Shaping a minibinder for a DUF1579 protein

The target, from a DUF1579 domain-containing protein of a Planctomycetaceae bacterium: MKMMRLLILAAFLLTSATGFSNASAEDLSGAWKGTWSNSNNRHTGPLRGRFIALNDSQYRAIFRGRFFGILPFRYAVVLDAAEQEDGSIRLRGSTFVSRLYGTFDYDATVRDGHFESTYTSSRFEGTFSMDRRSTRRK

The starting binder, with 83 residues in three helices: MNEMVEILKEFIKELKEAKKQNDVDNAFPLALAFFDIMDEADEEIKKGGKEAKKIKKLRKELKKEFEEYQEQVRKEYDKDEDE

Here is the predicted structure of the unmutated complex.
Amino acid sequence: MKMMRLLILAAFLLTSATGFSNASAEDLSGAWKGTWSNSNNRHTGPLRGRFIALNDSQYRAIFRGRFFGILPFRYAVVLDAAEQEDGSIRLRGSTFVSRLYGTFDYDATVRDGHFESTYTSSRFEGTFSMDRRSTRRK
Amino acid sequence: MNEMVEILKEFIKELKEAKKQNDVDNAFPLALAFFDIMDEADEEIKKGGKEAKKIKKLRKELKKEFEEYQEQVRKEYDKDEDE
């Protein structure tokens, strides 16, 4: 009983390791859709995104969304990308906003077709959260 | 308060410059800043101090400048082709 359980566990671990080798890199291409949020005023809204590779380690992220369902915004930022040991991609960047409000900092992870970012500044914080859309789009 | 007057003047200047440069790629954080400043101006106007009339005038100007900036953002938003 114990030896059979050990052999099964070892085989399972080996199989799991070989299975994970197929998910070595995340795919940032295509259209992304989700929501933005702001913790300070509790506002949220729709968000869409796209990532354009600039080089081996940087992407231009282009976000579009709306405040209050009707007020559109566009936002573009260059993000520095680093592949993590677990196969996810970490994306980081910052944007100078104004002398009054300083800089917004972004820290994001892409894993299993999900993009999750925080944005932070001296006065504001919140999230951008998106999933990569399938090839069948609406 | 005199600090709110200076904040309003400075942000109006920044929005005018963003419009002049057609800098629509920073619209998310600029909109957050706009909402924050408008709320703070409203609180100062409610207090009814000696600067309240000046703050009200500058708030109106800021709103106009933001609406004009927002129109440029909307044009670029529409060019992105996807909704």

The target's site is mostly beta strand. Aromatic residues, including Trp36, Phe67, Phe73, Tyr75 and Tyr119, form a greasy surface, accompanied by arginines such as Arg64 and Arg74 and by loops carrying Leu100 and Arg123. All structures and outcomes here are a model's predictions, and none has been measured.

Each trial makes replacements in the binder and is compared with the working design, the best so far.

We begin in helix 2, where Ala31, Leu32 and Phe35 all touch target Phe67, and the latter two reach neighboring hydrophobic residues. Should Ala31Leu + Leu32Ala + Phe35Lys improve the binder? No, expect a steep decline. The model finds no reliable binding arrangement, so the new contacts are unknown. Removing hydrophobic bulk while adding charge plausibly spoils the fit.

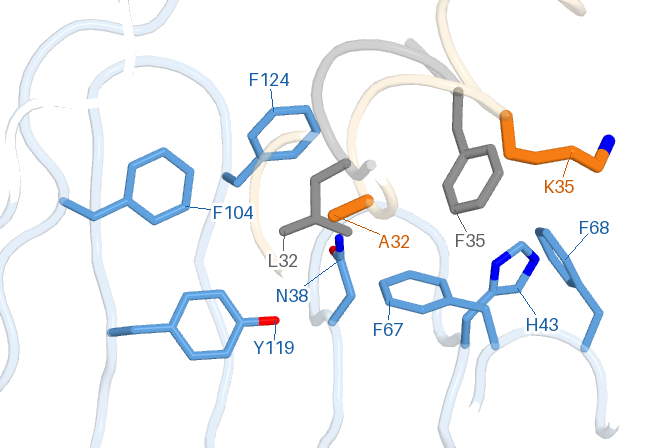
Leu32Ala and Phe35Lys near target Phe67, Phe68 and Tyr119, with old side chains gray, new ones orange and target residues blue. These views use one predicted model apiece and draw its polar contacts as dashes; the text follows the consensus of the predictions, so the two can differ.

Binder Phe28 nestles among the target's aromatics, while Tyr77 hydrogen-bonds to target Arg66 and Asp82 forms a salt bridge with target Arg50. Does Phe28Met + Tyr77Met + Asp82Val damage the interface? Yes, binding likely suffers badly. Met28 loses target Phe67, and both polar links disappear. Either loss could be responsible, so the working design stays.

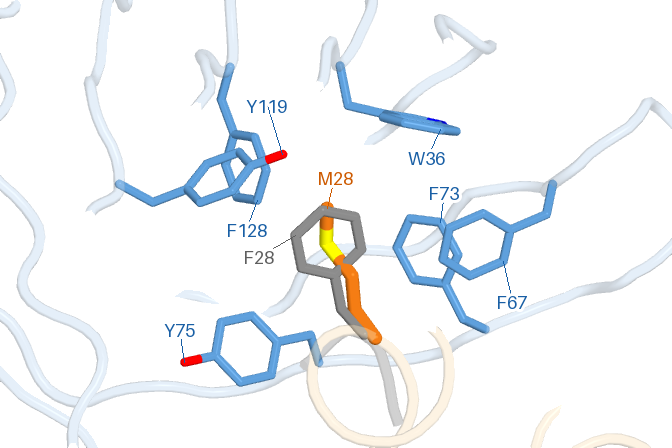
Phe28Met among target Trp36, Phe67, Phe73 and Tyr75.

In helix 1, Val5 has no lasting target contact and Ile7 only grazes target Leu100. Does Val5Ala + Ile7Thr disrupt association? No, it is predicted to be about the same. Thr7 rests against that leucine and Ala5 stays clear, suggesting that these positions tolerate smaller residues. Neither replacement is kept.

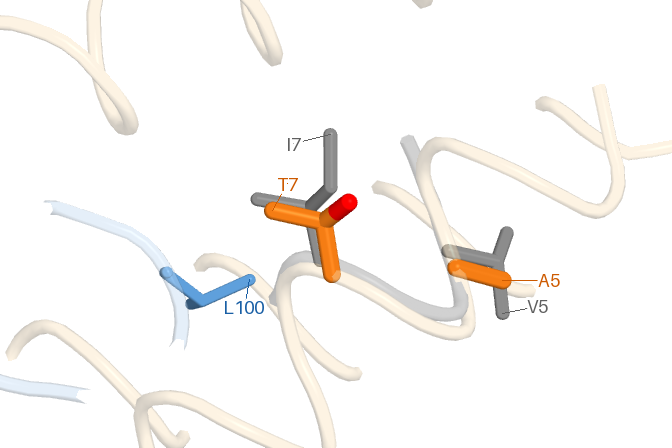
Ile7Thr and Val5Ala, with target Leu100.

Binder Glu10 lies against target Leu100, loop residue Val24 brushes target Arg74, and Ala31 touches target Phe67. Is it true that Glu10Gln + Val24Thr + Ala31Gly would impair recognition? Not true; predicted recognition improves. Gln10 keeps its contact, Gly31 eases away from the ring, and Thr24 hydrogen-bonds to target Arg74, which binder Glu76 and Tyr77 now also touch. A hydroxyl probably suits that arginine, though no replacement is tested alone. All three enter the working design.

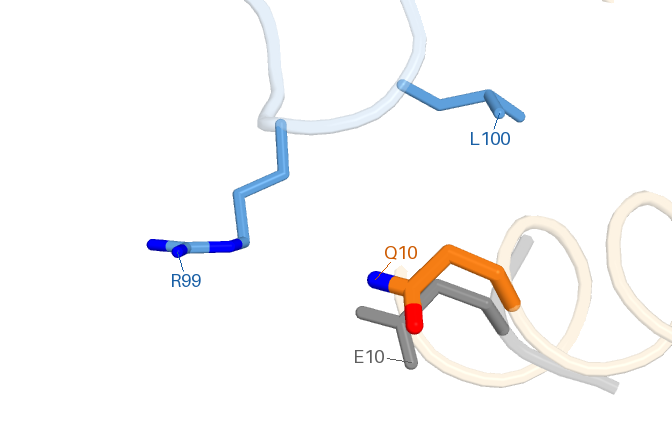
Glu10Gln beside target Arg99 and Leu100.

Binder Phe11 touches target Leu100, while Gln70 in helix 3 meets target Leu71 and hydrogen-bonds to the backbone of target Pro72. Can we expect a gain from Phe11Tyr + Gln70Arg? No, expect a decline. Tyr11 additionally reaches target Tyr101, but Arg70 drops the hydrogen bond and binder Phe66 leaves target Leu71. Those losses may outweigh the addition.

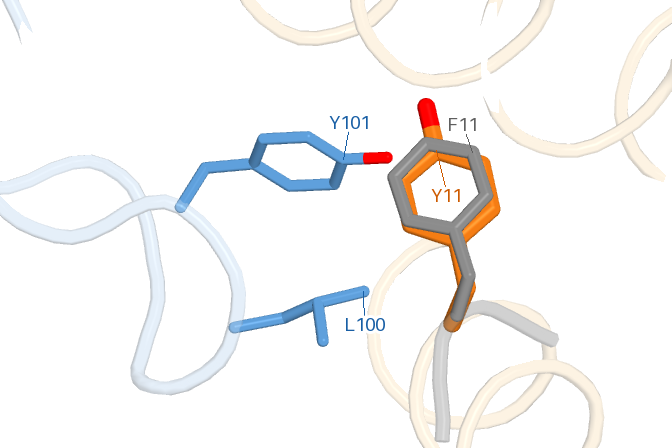
Phe11Tyr beside target Leu100 and Tyr101.

Binder Leu32 sits among target Phe67, Phe104, Tyr119 and Phe124, and the terminal Glu83 pairs with target Arg64. Would Leu32Phe + Glu83Leu harm the interface? Yes, binding likely suffers. Phe32 trades target Phe104 and Tyr119 for Trp36 and Asn38, and Leu83 cannot form the salt bridge. The ring may fit leucine's space poorly, although the lost charge could matter too.

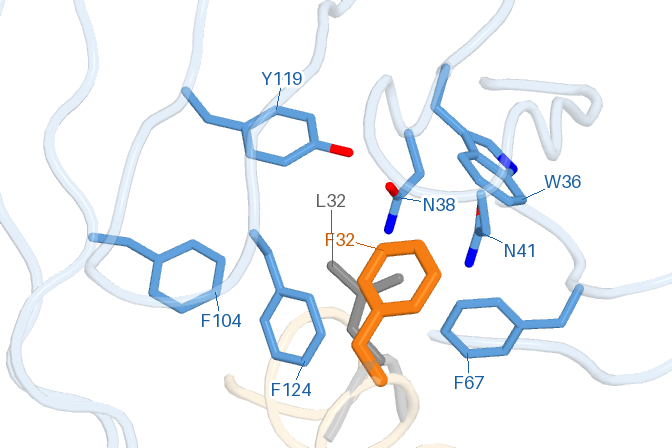
Leu32Phe among target Trp36, Asn38, Phe67 and Tyr119.

Binder Glu14 and Thr24 hydrogen-bond to target Ser98 and Arg74 respectively, while Phe35 covers target Phe67, Phe68 and Leu71. Does Glu14Leu + Thr24Tyr + Phe35Met upset association? Yes, the model predicts severe disruption. Both hydrogen bonds vanish, and Met35 retains only target Phe67. Weakening separate parts of the interface at once probably explains the size of the drop.

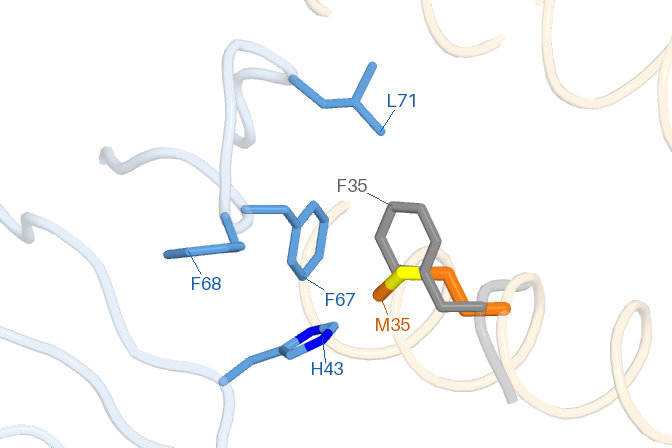
Phe35Met near target Phe67, Phe68 and Leu71.

Binder Gln10 and Phe11 both meet target Leu100, and the binder's own Arg74 leans on target Pro72. Gln10Tyr + Phe11Pro + Arg74Leu would impair recognition: true or false? True, according to the prediction. Tyr10 shifts to target Arg99, Pro11 loses touch, and Leu74 hardly reaches target Pro72. Proline, lacking a backbone amide hydrogen, may also unsettle helix 1.

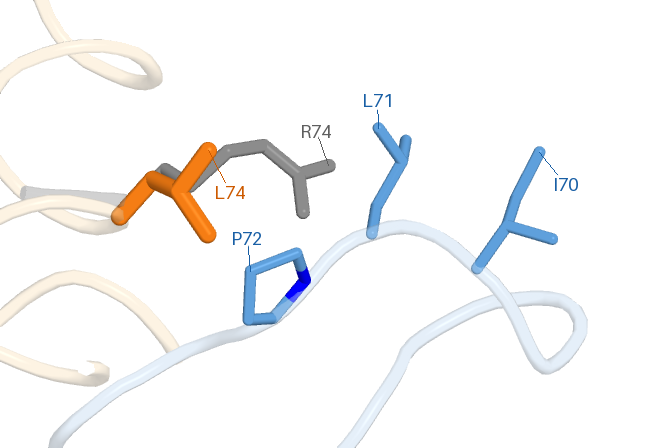
Binder Arg74Leu near target Ile70, Leu71 and Pro72.

Binder Asp25 forms salt bridges with target Arg60 and Arg74, Glu40 pairs with target Arg123, and Gln70 bonds to the target backbone. Should Asp25Phe + Glu40Asp + Gln70Pro make a better binder? No, expect a large decline. Asp40 keeps its pairing, and Phe25 keeps a backbone bond to target Ala76 and gains hydrophobic contacts. But the salt bridges at 25 and the hydrogen bond at 70 are gone, and proline probably strains helix 3.

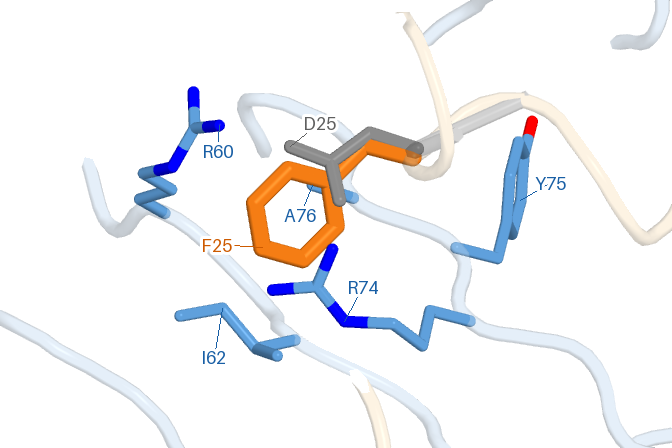
Asp25Phe among target Arg60, Ile62, Arg74 and Ala76.

Back in helix 2, Leu30 skims target Val97 and Leu32 occupies its aromatic niche. Is Leu30Phe + Leu32Lys damaging? Yes, binding likely weakens. Phe30 meets the valine more fully, but Lys32, like Phe32 before it, loses target Phe104 and Tyr119 and approaches Asn38. Leucine's compact, branched shape seems to suit this spot better than a ring or a long charged chain.

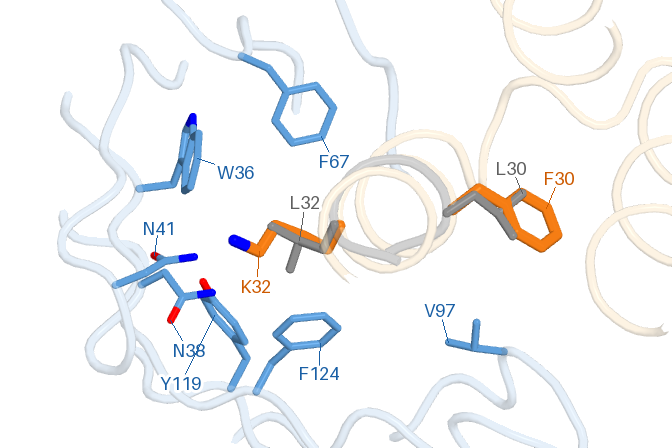
Leu32Lys and Leu30Phe near target Asn38, Phe67, Val97 and Tyr119.

Binder Phe35 spans target Phe67, Phe68 and Leu71, Asp36 pairs with target Arg123, and Asp80 with target Arg64 and Arg74. Does Phe35Leu + Asp36Ala + Asp80Glu disrupt association? Yes, predicted association is weaker. Leu35 misses target Leu71, Ala36 has no charge to offer, and Glu80 holds only target Arg74. As with methionine, position 35 covers less surface, which may contribute.

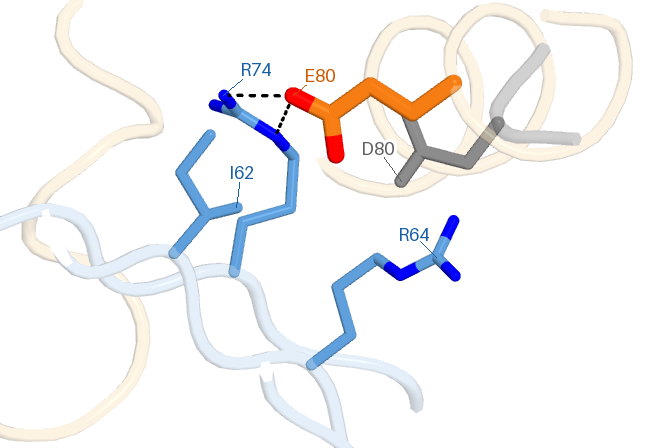
Asp80Glu with target Ile62, Arg64 and Arg74.

Binder Asn26, in the loop, lightly contacts target Arg74, Tyr75, Thr95 and Val97, while Glu76 rests on that same arginine. Is it fair to say Asn26Ala + Glu76Gln impairs recognition? No, predicted recognition stays steady. Ala26 keeps only faint contacts and Gln76 stays in place, so neither the amide at 26 nor the charge at 76 looks essential. The working design is unchanged.

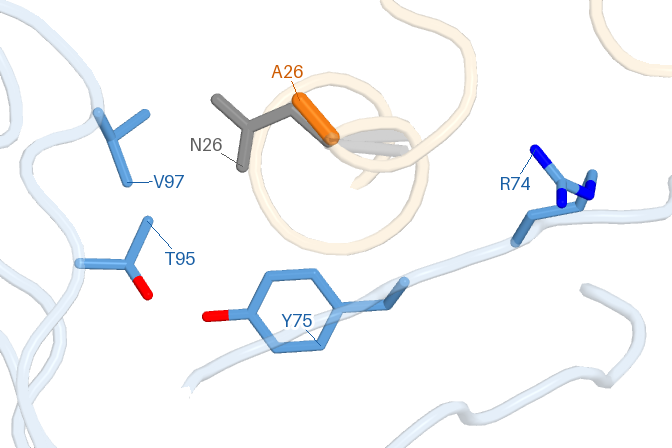
Asn26Ala near target Arg74, Tyr75, Thr95 and Val97.

Binder Phe34 and Lys53 make no persistent target contact, whereas Asp80 links target Arg64 and Arg74. Would Phe34Tyr + Lys53Glu + Asp80Glu bring an improvement? No, expect no meaningful change, and none is kept. Tyr34 and Glu53 stay off the interface, and this time Glu80 reaches both arginines. Either acid seems workable, which points to the replacements at 35 and 36 for the earlier decline.

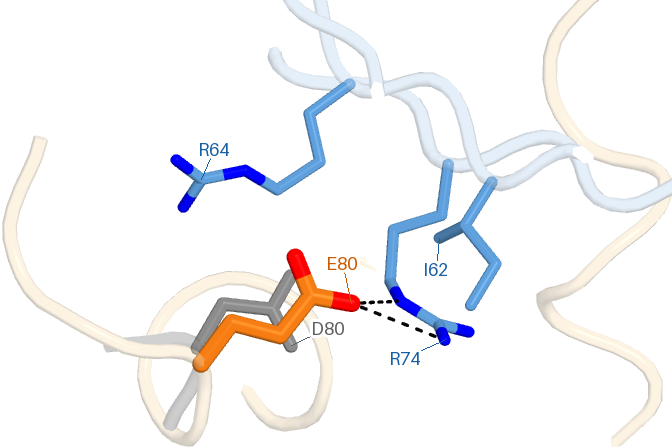
Asp80Glu alongside target Arg64 and Arg74.

Binder Ala27 touches target Phe73 and shares a backbone hydrogen bond with target Arg74. Binder Val73 meets the same ring, and Gln70 bonds to target Pro72. Does Ala27Glu + Gln70Trp + Val73Ile hurt the interface? Yes, binding likely suffers greatly. Glu27 gains a salt bridge to target Arg74, but binder Asp25 loses its own. Trp70 forfeits the hydrogen bond, and Ile73 moves to target Pro72. Extra bulk may be displacing well-placed neighbors.

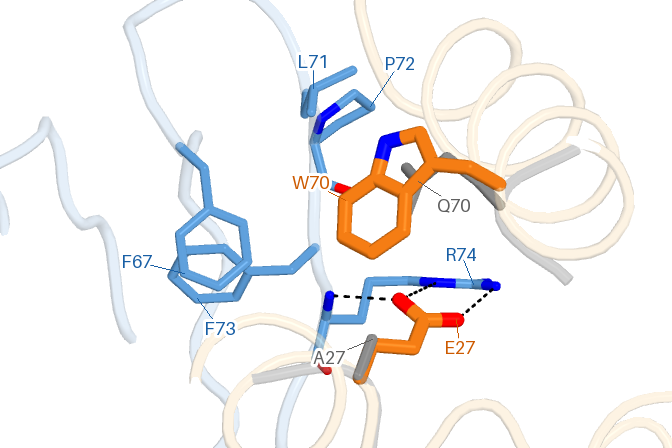
Ala27Glu and Gln70Trp beside target Leu71, Pro72, Phe73 and Arg74.

Binder Glu40 forms a salt bridge with target Arg123, and Glu71 has no regular target partner. Does Glu40Leu + Glu71Lys disturb association? No, it is predicted to be essentially unaffected. Leu40 only brushes the arginine and Lys71 stays clear. The bridge appears dispensable, perhaps because binder Asp36 pairs with the same residue. We keep the working design.

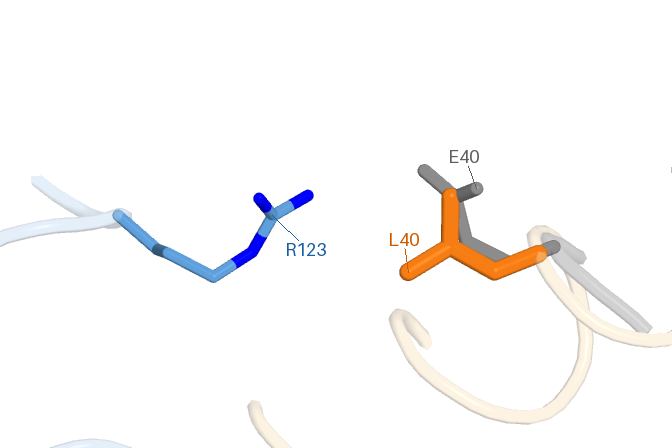
Glu40Leu beside target Arg123.

Binder Ile7 touches target Leu100, Ala27 lies against target Phe73, and Phe28 fills the aromatic cluster. Is it true that Ile7Ala + Ala27Phe + Phe28Met would impair recognition? True, the predicted impairment is large. Ala7 keeps its contact, Phe27 reaches target Phe67, and Met28 again loses it. Binder Gln70 also loses its hydrogen bond. Crowding at 27 and the missing ring at 28 are both plausible causes.

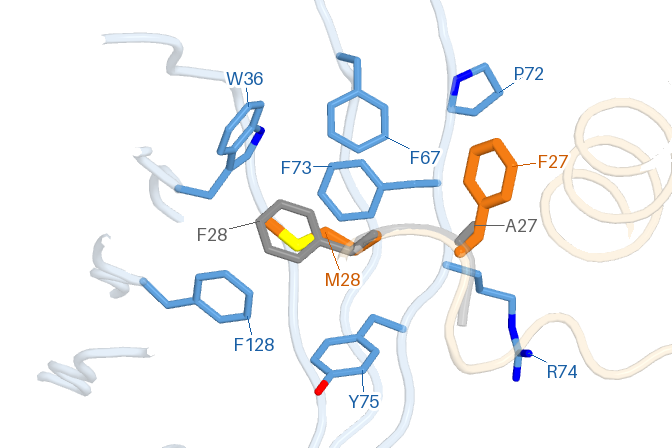
Phe28Met and Ala27Phe among target Trp36, Phe67, Phe73 and Tyr75.

Binder Ala27 sits by target Phe73 and the backbone of target Arg74, while Ala33 touches target Tyr101. Should Ala27Gly + Ala33Ile improve the binder? Yes, improvement is expected, and both join the working design. Gly27 gives up the ring contact but keeps the backbone hydrogen bond, and Ile33 stays against the tyrosine. The contacts alone do not explain the gain. Glycine may ease a tight approach, or isoleucine may bury more surface.

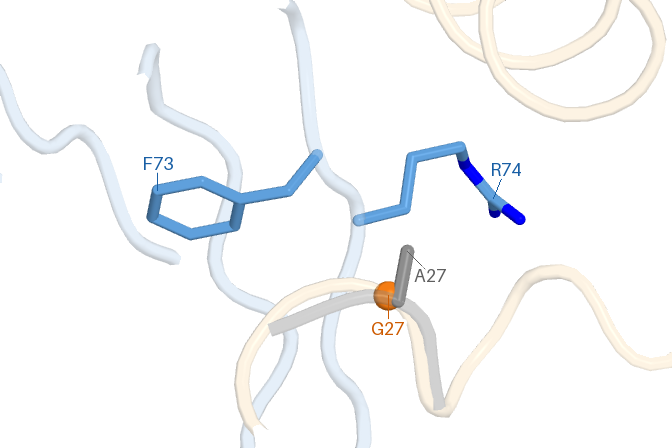
Ala27Gly beside target Phe73 and Arg74.

The best design overall carries Glu10Gln + Val24Thr + Ala27Gly + Ala31Gly + Ala33Ile. It is predicted to be far better than the start, and the model is confident about its interface.

Its sequence: MNEMVEILKQFIKELKEAKKQNDTDNGFPLGLIFFDIMDEADEEIKKGGKEAKKIKKLRKELKKEFEEYQEQVRKEYDKDEDE

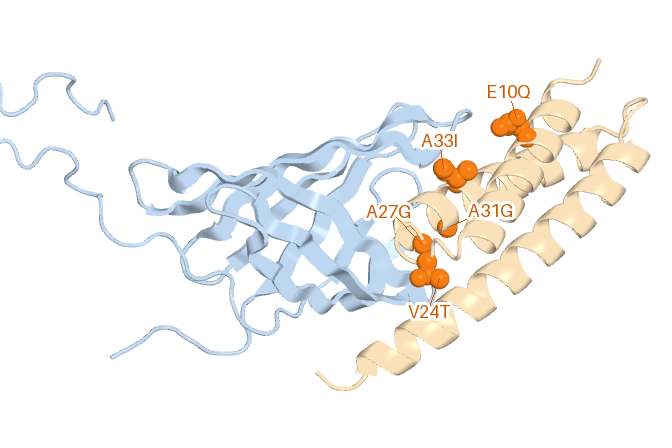
The final complex, with the target pale blue, the binder pale orange and side chains that differ from the start as orange spheres.

What does this target want? Because replacements came in groups, each lesson is an inference. The predictions favor a hydrophobic core on binder helix 2: phenylalanine at 28 and 35 and leucine at 32 against the target's aromatics, with isoleucine at 33 beside target Tyr101. They favor very small residues at 27 and 31, and Phe11 against target Leu100.

Around that core, they favor acids at binder positions 25, 36 and 80 facing target arginines, and hydrogen bonds from binder Glu14, Thr24 and Gln70. Positions 5, 7, 26, 34, 40, 53, 71 and 76 look tolerant of the replacements tried. The predictions argue against charge or lost rings in the core, bulk at 27, prolines within helices, and trading established polar links for greasy contacts.